Student: How does a minibinder grip a helical surface where greasy side chains lie among charged ones? That is the problem posed by this site on an archaeal nucleotide pyrophosphohydrolase.

The target sequence is: MELQHAQRLMKELYFHRDAERGVEKTFMWIAEEVGELGRAIRKGDNAGMKEEMADVLAWLLSLGNVLDINVEEAFTSKYNKVCPRCQKIPCECPFP

The starting binder is: SEAAREILRELKRYDPDELFDLAVDRARENGVDVDDDTRRLIRALAMQPDIFVEFFADEEVPLESADELFALFFRVLRQ

Co-folded model of the target and the binder:
Amino acid sequence: MELQHAQRLMKELYFHRDAERGVEKTFMWIAEEVGELGRAIRKGDNAGMKEEMADVLAWLLSLGNVLDINVEEAFTSKYNKVCPRCQKIPCECPFP
Amino acid sequence: SEAAREILRELKRYDPDELFDLAVDRARENGVDVDDDTRRLIRALAMQPDIFVEFFADEEVPLESADELFALFFRVLRQ
Repeated sequence: MELQHAQRLMKELYFHRDAERGVEKTFMWIAEEVGELGRAIRKGDNAGMKEEMADVLAWLLSLGNVLDINVEEAFTSKYNKVCPRCQKIPCECPFP
Repeated sequence: SEAAREILRELKRYDPDELFDLAVDRARENGVDVDDDTRRLIRALAMQPDIFVEFFADEEVPLESADELFALFFRVLRQ
């Protein structure tokens, strides 16, 4: 499934709820799900990692729909074949 | 901002369980119904207060206290 298609699915399923919830509360739920993913990682919970990773993505796509941002277009405008900072593939930036 | 850093430093004096309990008490004092969803969102704040301090930081009207952060957080929960 393409990222645009996943975002459209989230719009079809949830936009009526996401629009009512608003930007701020949608952001809060993203933060909550990232915390859940972090907990699953720390515990080595593989099924939980898959579930929470899907939830993080779903909430991010929902936020994109509320903000009227095409997430795939935003991603490819920055990440297109090369590192956006050093313009190389693979990236040659100093290790963080 | 310096105001945001001071508030975060204050919040970090609590361990996450203590901060969670404090935030629940503040929610009840502010008339927020602490159902399961509200608990999950309060837990997110307690575990990652830097995210919420940064989210609510405003250069024109800086946060002055942890209680002000809680008030803004609960305003969003009521939506």

Tutor: In general, it has to cover nonpolar groups while leaving charges with water or a partner. All structures and outcomes here are computed predictions, untested by experiment. Every replacement is in the binder, and each mutant is compared with the parent sequence, meaning the best design so far.

Student: Does Gln79 to His undermine what the parent sequence already does well?

Tutor: No, it is predicted to keep pace. The binder's last residue trades a backbone hydrogen bond to target Lys25 for glancing contact with target Glu20 and Arg21, so that bond seems dispensable. In a tie, the parent sequence stays.

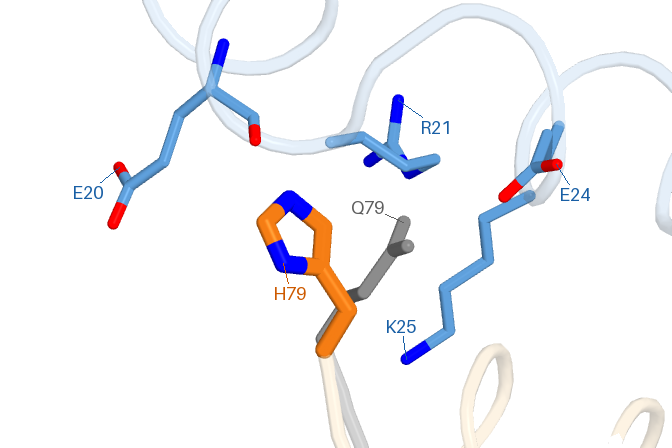
Gln79 to His, with the old side chain gray, the new one orange, and target Glu20, Arg21, Glu24 and Lys25 blue. Only one of the repeated predictions is pictured each time, with dashes for its possible hydrogen bonds; the discussion ignores those that don't recur across predictions.

Student: What happens to binding when the binder carries Arg75 to His?

Tutor: Predicted binding stays level. Arginine forms a salt bridge with target Glu24, while the shorter, mostly neutral histidine finds no lasting partner. The bridge apparently adds little.

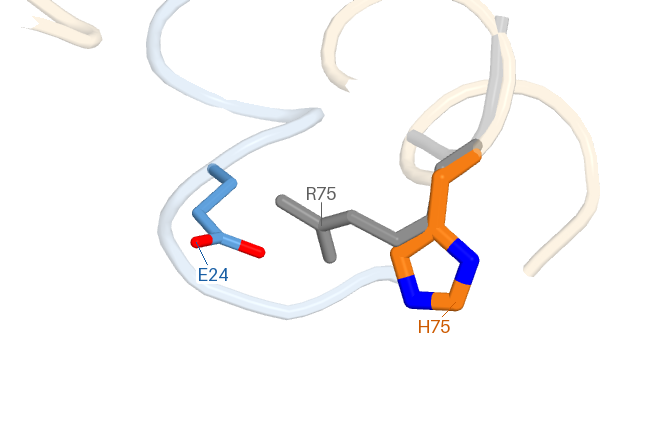
Arg75 to His, beside target Glu24.

Student: Would you expect Leu41 to Ile, with Arg75 to Trp, to loosen the binder's hold?

Tutor: Yes, the modelled hold loosens greatly, and the binder cannot be placed reliably. In the parent sequence, Leu41 rests against target Met28, Trp29 and Glu32. Isoleucine branches nearer the backbone and may fit poorly, while tryptophan cannot form the salt bridge. Either replacement could be responsible.

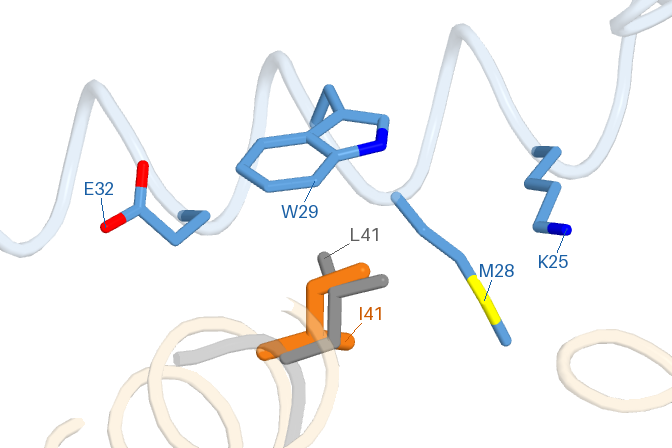
Leu41 to Ile, with target Lys25, Met28, Trp29 and Glu32.

Student: True or false: relative to the parent sequence, Phe52 to Ser would favor binding.

Tutor: False; it is predicted to disfavor binding. The ring covers target Met28 and Ala31, and little serine keeps neither contact. Binder Gln48 gains a hydrogen bond to the backbone of target Ala31, apparently too little to repay the lost nonpolar packing.

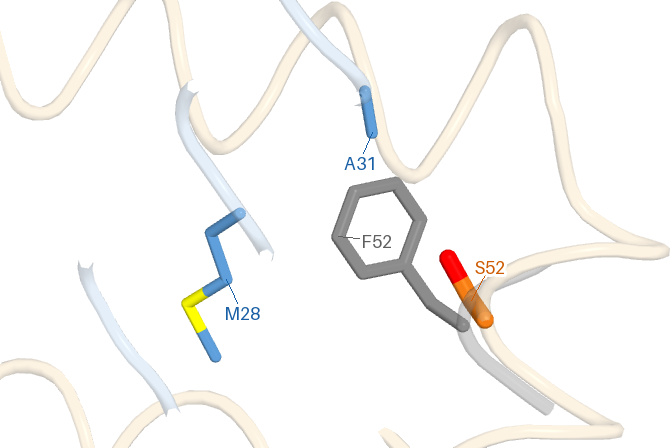
Phe52 to Ser, with target Met28 and Ala31.

Student: Does Leu77 to Glu undermine the interface?

Tutor: Yes, the predictions say it does. The backbone hydrogen bond to target Lys25 survives, but contact with target Met28 goes. A carboxylate is probably a poor neighbor for that greasy methionine.

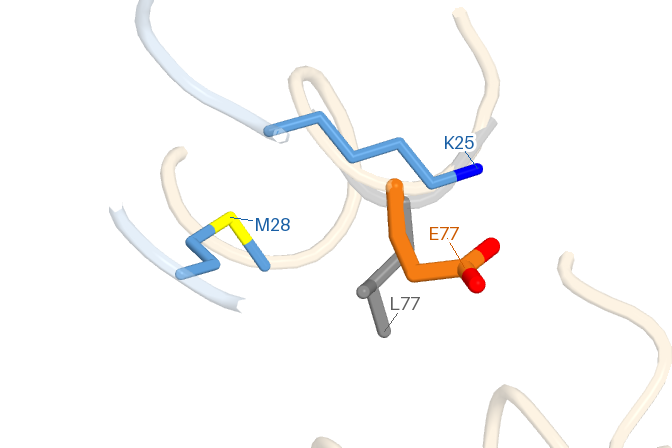
Leu77 to Glu, with target Lys25 and Met28.

Student: What happens with Phe56 to His and Arg75 to His together?

Tutor: Computed binding deteriorates. His56 only grazes target Met28, where phenylalanine packs against it. The bridge to target Glu24 also goes, as does binder Gln79's bond to target Lys25. Since Arg75 to His is neutral alone, the smaller, more polar ring at 56 is the likely cause.

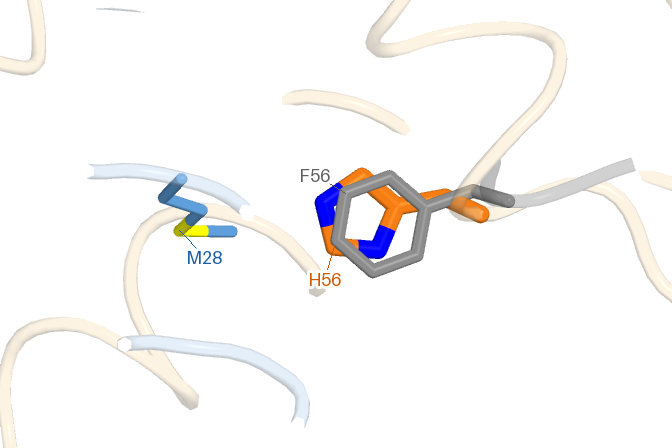
Phe56 to His, beside target Met28.

Student: Would Arg43 to Lys loosen the hold?

Tutor: No, the predicted hold is essentially unchanged. Arginine brushes target Arg39, and lysine puts its positive charge close to it. Binder Leu77 and Gln79 lose their backbone bonds to target Lys25, again suggesting that these are minor.

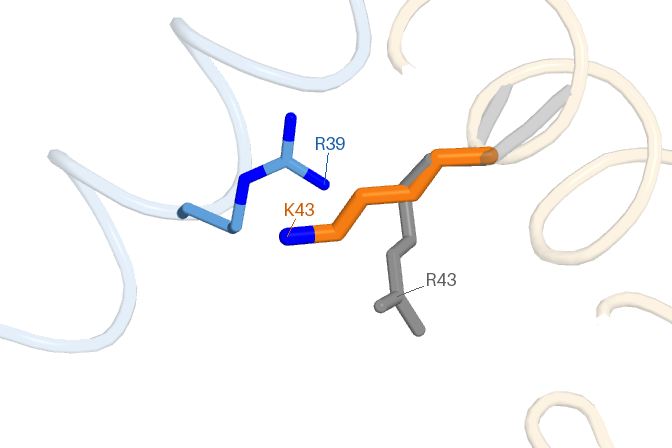
Arg43 to Lys, beside target Arg39.

Student: True or false: Gln48 to Trp would favor binding.

Tutor: False; binding is expected to weaken. This loop glutamine lightly touches target Ala31, Val34 and Gly35, whereas tryptophan skims only Gly35. Binder Arg40 also loses its salt bridge to target Glu33. The extra bulk seems to find no pocket.

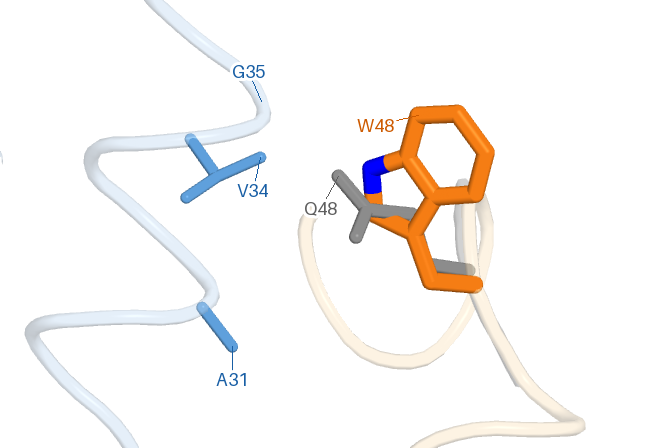
Gln48 to Trp, with target Ala31, Val34 and Gly35.

Student: Do Phe52 to Tyr and Val76 to Leu undermine the parent sequence's fit?

Tutor: Yes, modelled binding suffers. Position 52 keeps target Met28 but loses Ala31, and position 76 keeps target Glu24 and Met28 but loses Lys25. Both side chains grow yet touch less, which suggests crowding, though their effects cannot be separated.

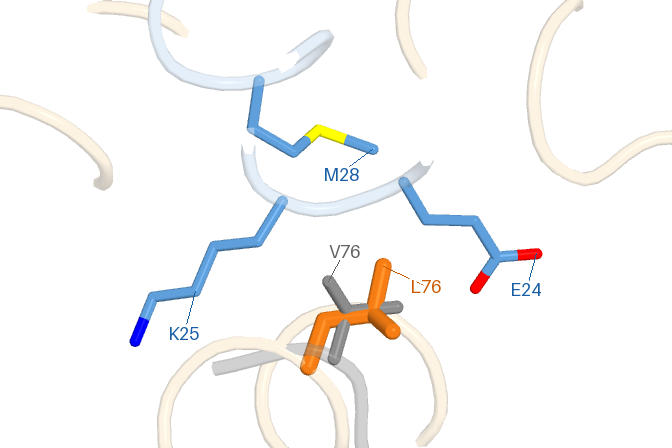
Val76 to Leu, with target Glu24, Lys25 and Met28.

Student: How does binding respond to Arg40 to Tyr plus Leu41 to Met?

Tutor: It is predicted to deteriorate. Tyrosine still lies against target Trp29 and Glu32, but lacks the charge for arginine's salt bridges to target Glu32 and Glu33. Methionine keeps target Met28 and Trp29 while losing Glu32. Either loss could matter.

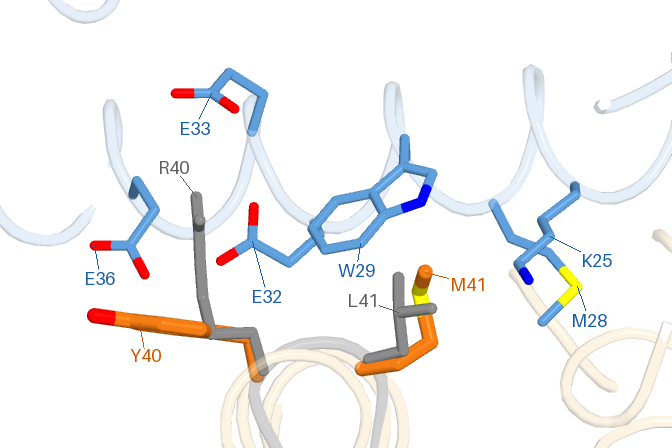
Arg40 to Tyr and Leu41 to Met, with target residues including Met28, Trp29, Glu32 and Glu33.

Student: Would you expect Arg43 to Trp, with Leu77 to Lys, to loosen the hold?

Tutor: Yes, the computed hold loosens sharply, leaving no trustworthy arrangement from which to read contacts. Lysine would replace leucine's nonpolar contact with target Met28 with a positive charge near target Lys25, and tryptophan might crowd target Arg39. Both explanations are conjecture.

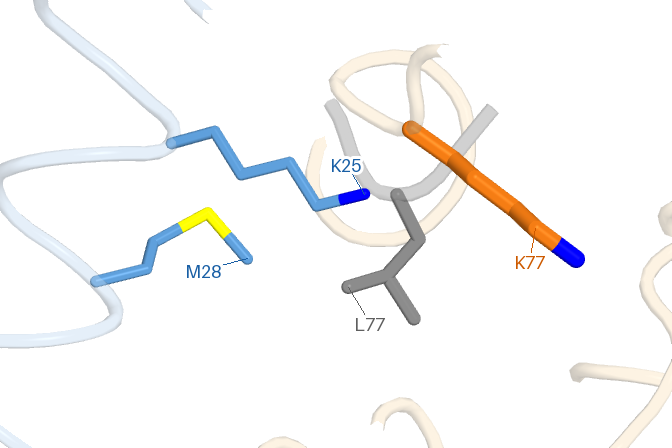
Leu77 to Lys, with target Lys25 and Met28.

Student: True or false: Phe73 to Tyr would favor binding.

Tutor: True, in the predictions, and this mutant becomes the parent sequence. The ring still meets target Met28. Elsewhere, binder Leu41 reaches target Lys25, binder Phe52 reaches target Phe27, and binder Gln48 hydrogen-bonds to the backbone of target Ala31. The added hydroxyl may help indirectly, by shifting how its neighbors settle.

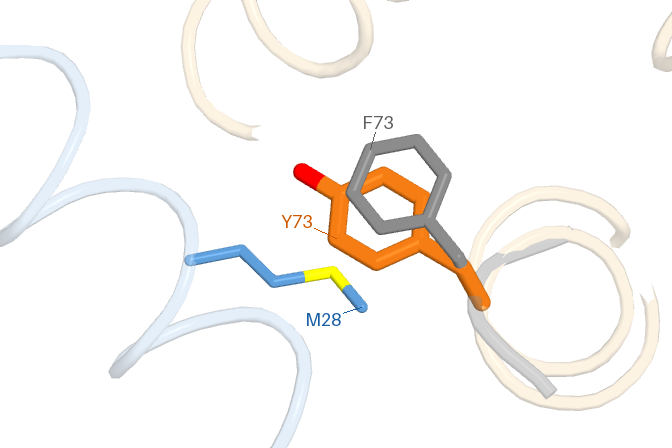
Phe73 to Tyr, beside target Met28.

Student: Do Glu2 to Asp and Leu72 to Glu undermine that gain?

Tutor: No, they are predicted to build on it, and both are carried forward. Neither position has lasting contact with the target before or after, and binder Leu41 slips off target Lys25. The contacts do not explain this improvement.

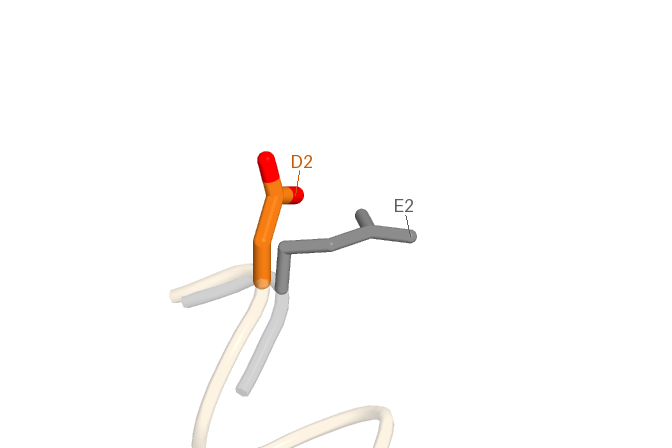
Glu2 to Asp, with no target residue near enough to draw.

Student: What happens when the binder carries Ile51 to Gln?

Tutor: Predicted binding deteriorates severely. Isoleucine sits against target Phe27, whereas glutamine keeps no contact, probably because a polar amide suits that ring poorly. Binder Gln48 also stops packing against target Ala31. A backbone bond gained from binder Leu77 to target Lys25 does not compensate.

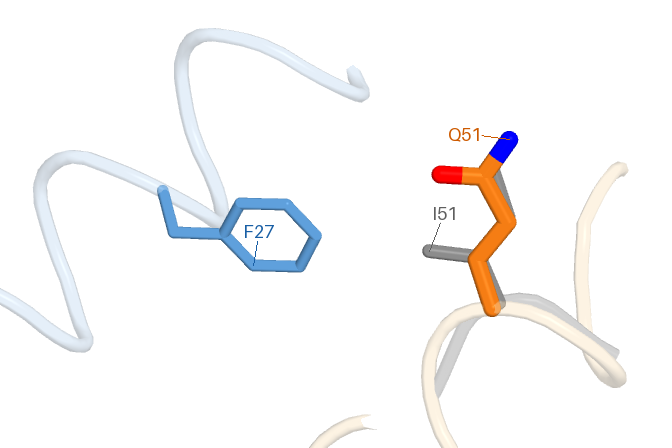
Ile51 to Gln, beside target Phe27.

Student: Would Ala23 to Val, with Glu60 to Gly, loosen the hold?

Tutor: No, the modelled hold tightens, so both join the parent sequence. Neither helical position 23 nor loop position 60 engages the target, before or after. However, binder Leu41 regains target Lys25, and binder Leu77 gains its backbone bond to that lysine. The fold may adjust subtly, but neither replacement can be credited alone.

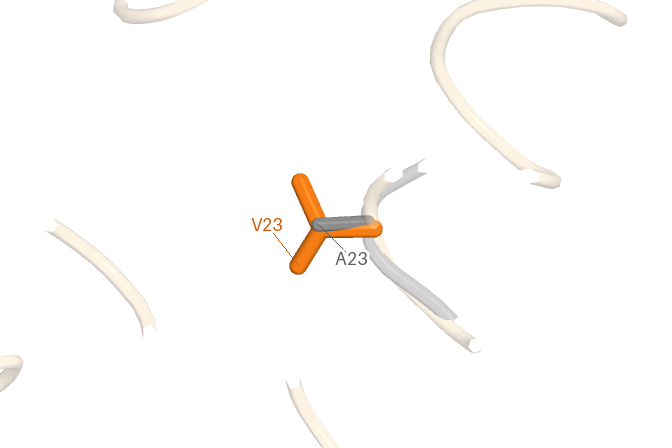
Ala23 to Val, with no target residue near enough to draw.

Student: True or false: Val76 to Ser would favor binding.

Tutor: False; it strongly disfavors predicted binding, and the binder's placement becomes uncertain. Valine nestles among target Glu24, Lys25 and Met28. Serine is probably too small and polar to cover the methionine and the carbon stems of its charged neighbors.

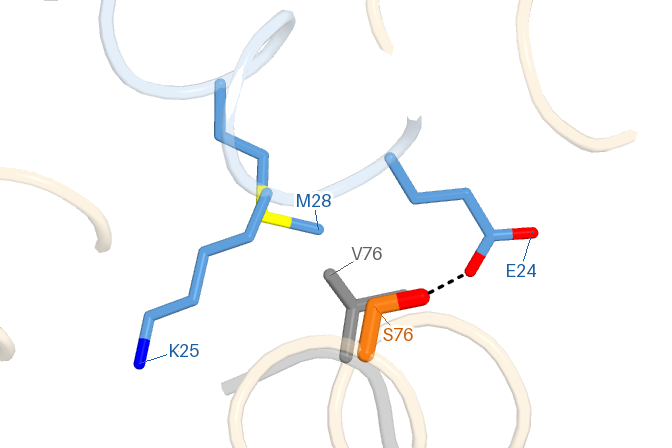
Val76 to Ser, with target Glu24, Lys25 and Met28.

Student: Do Asp58 to Gly and Glu59 to Asp undermine what the parent sequence does well?

Tutor: Yes, they are expected to weaken binding. Neither position holds the target in either form, yet binder Leu41 loses target Lys25 and binder Phe52 loses target Phe27. Flexible glycine might destabilize the end of the helix bearing Phe52, although the aspartate could also contribute.

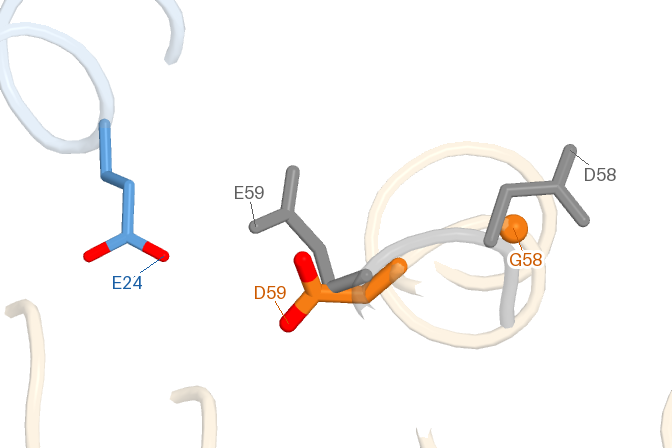
Asp58 to Gly and Glu59 to Asp, with target Glu24.

Student: What becomes of binding with Phe56 to Tyr and Tyr73 to Glu?

Tutor: It falls steeply in the predictions. Position 56 goes from packing against target Met28 to merely brushing it and target Glu24. Glu73 still touches that methionine, but offers a charge in place of a ring. Binder Leu41 and Phe52 again lose target Lys25 and Phe27, respectively. Added polarity at either replaced position plausibly spoils this greasy patch.

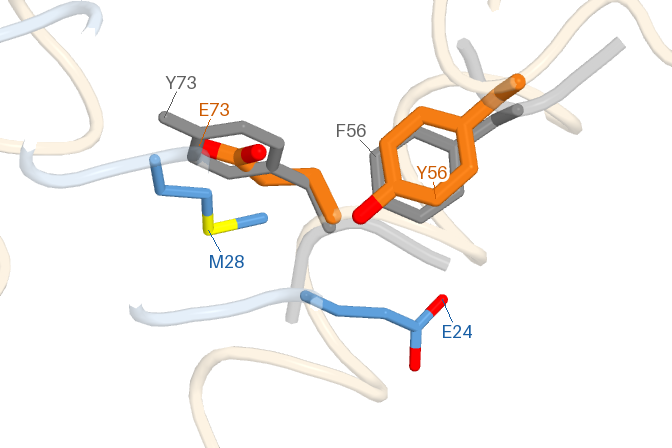
Phe56 to Tyr and Tyr73 to Glu, with target Glu24 and Met28.

Student: Would you expect Phe55 to Leu to loosen the hold?

Tutor: Yes, the predicted hold is far looser. Phenylalanine spans target Glu24 and Phe27, while leucine reaches only Phe27. Binder Leu41 loses target Glu32, binder Phe52 loses target Phe27, and binder Arg75 loses its salt bridge. Being nonpolar seems insufficient here without the ring's reach and shape.

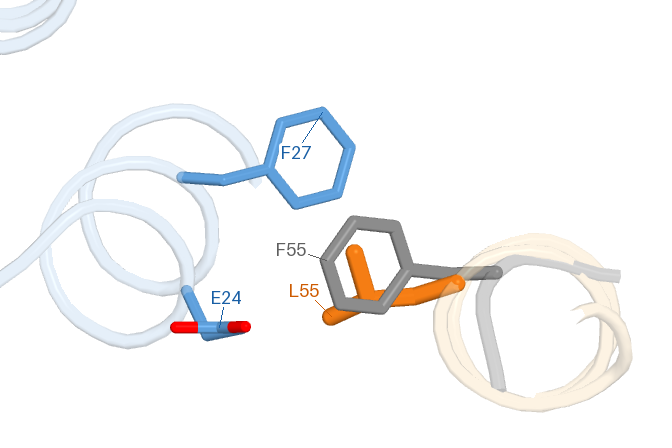
Phe55 to Leu, with target Glu24 and Phe27.

Student: Which design comes out best overall?

Tutor: The one carrying Glu2 to Asp, Ala23 to Val, Glu60 to Gly, Leu72 to Glu and Phe73 to Tyr. It is predicted to bind far better than the starting binder, and its interface is modelled with confidence.

Its sequence is: SDAAREILRELKRYDPDELFDLVVDRARENGVDVDDDTRRLIRALAMQPDIFVEFFADEGVPLESADELFAEYFRVLRQ

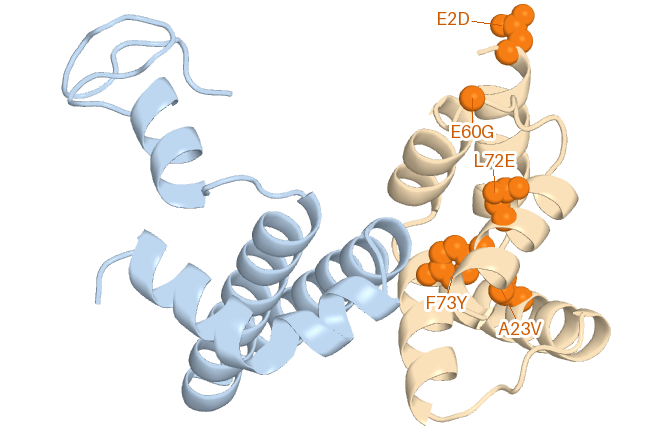
The whole final complex, with the target pale blue, the binder pale orange, and side chains that differ from the start as orange spheres.

Student: So what does this target want from a binder?

Tutor: The predictions favor a closely fitted nonpolar cover over target Phe27, Met28 and Trp29. On the binder, that means aliphatic side chains at Leu41, Ile51 and Val76, phenylalanines at 52, 55 and 56, and tyrosine at 73. At the edge, they favor keeping binder Arg40 opposite target Glu32 and Glu33, along with binder Gln48 and an uncharged Leu77. The salt bridge to target Glu24 and the backbone bonds to target Lys25 look more expendable.

They disfavor small or strongly polar side chains in the central patch, and even similar residues need checking for shape. Positions away from the interface deserve attention too, since replacements there can move predicted binding in either direction.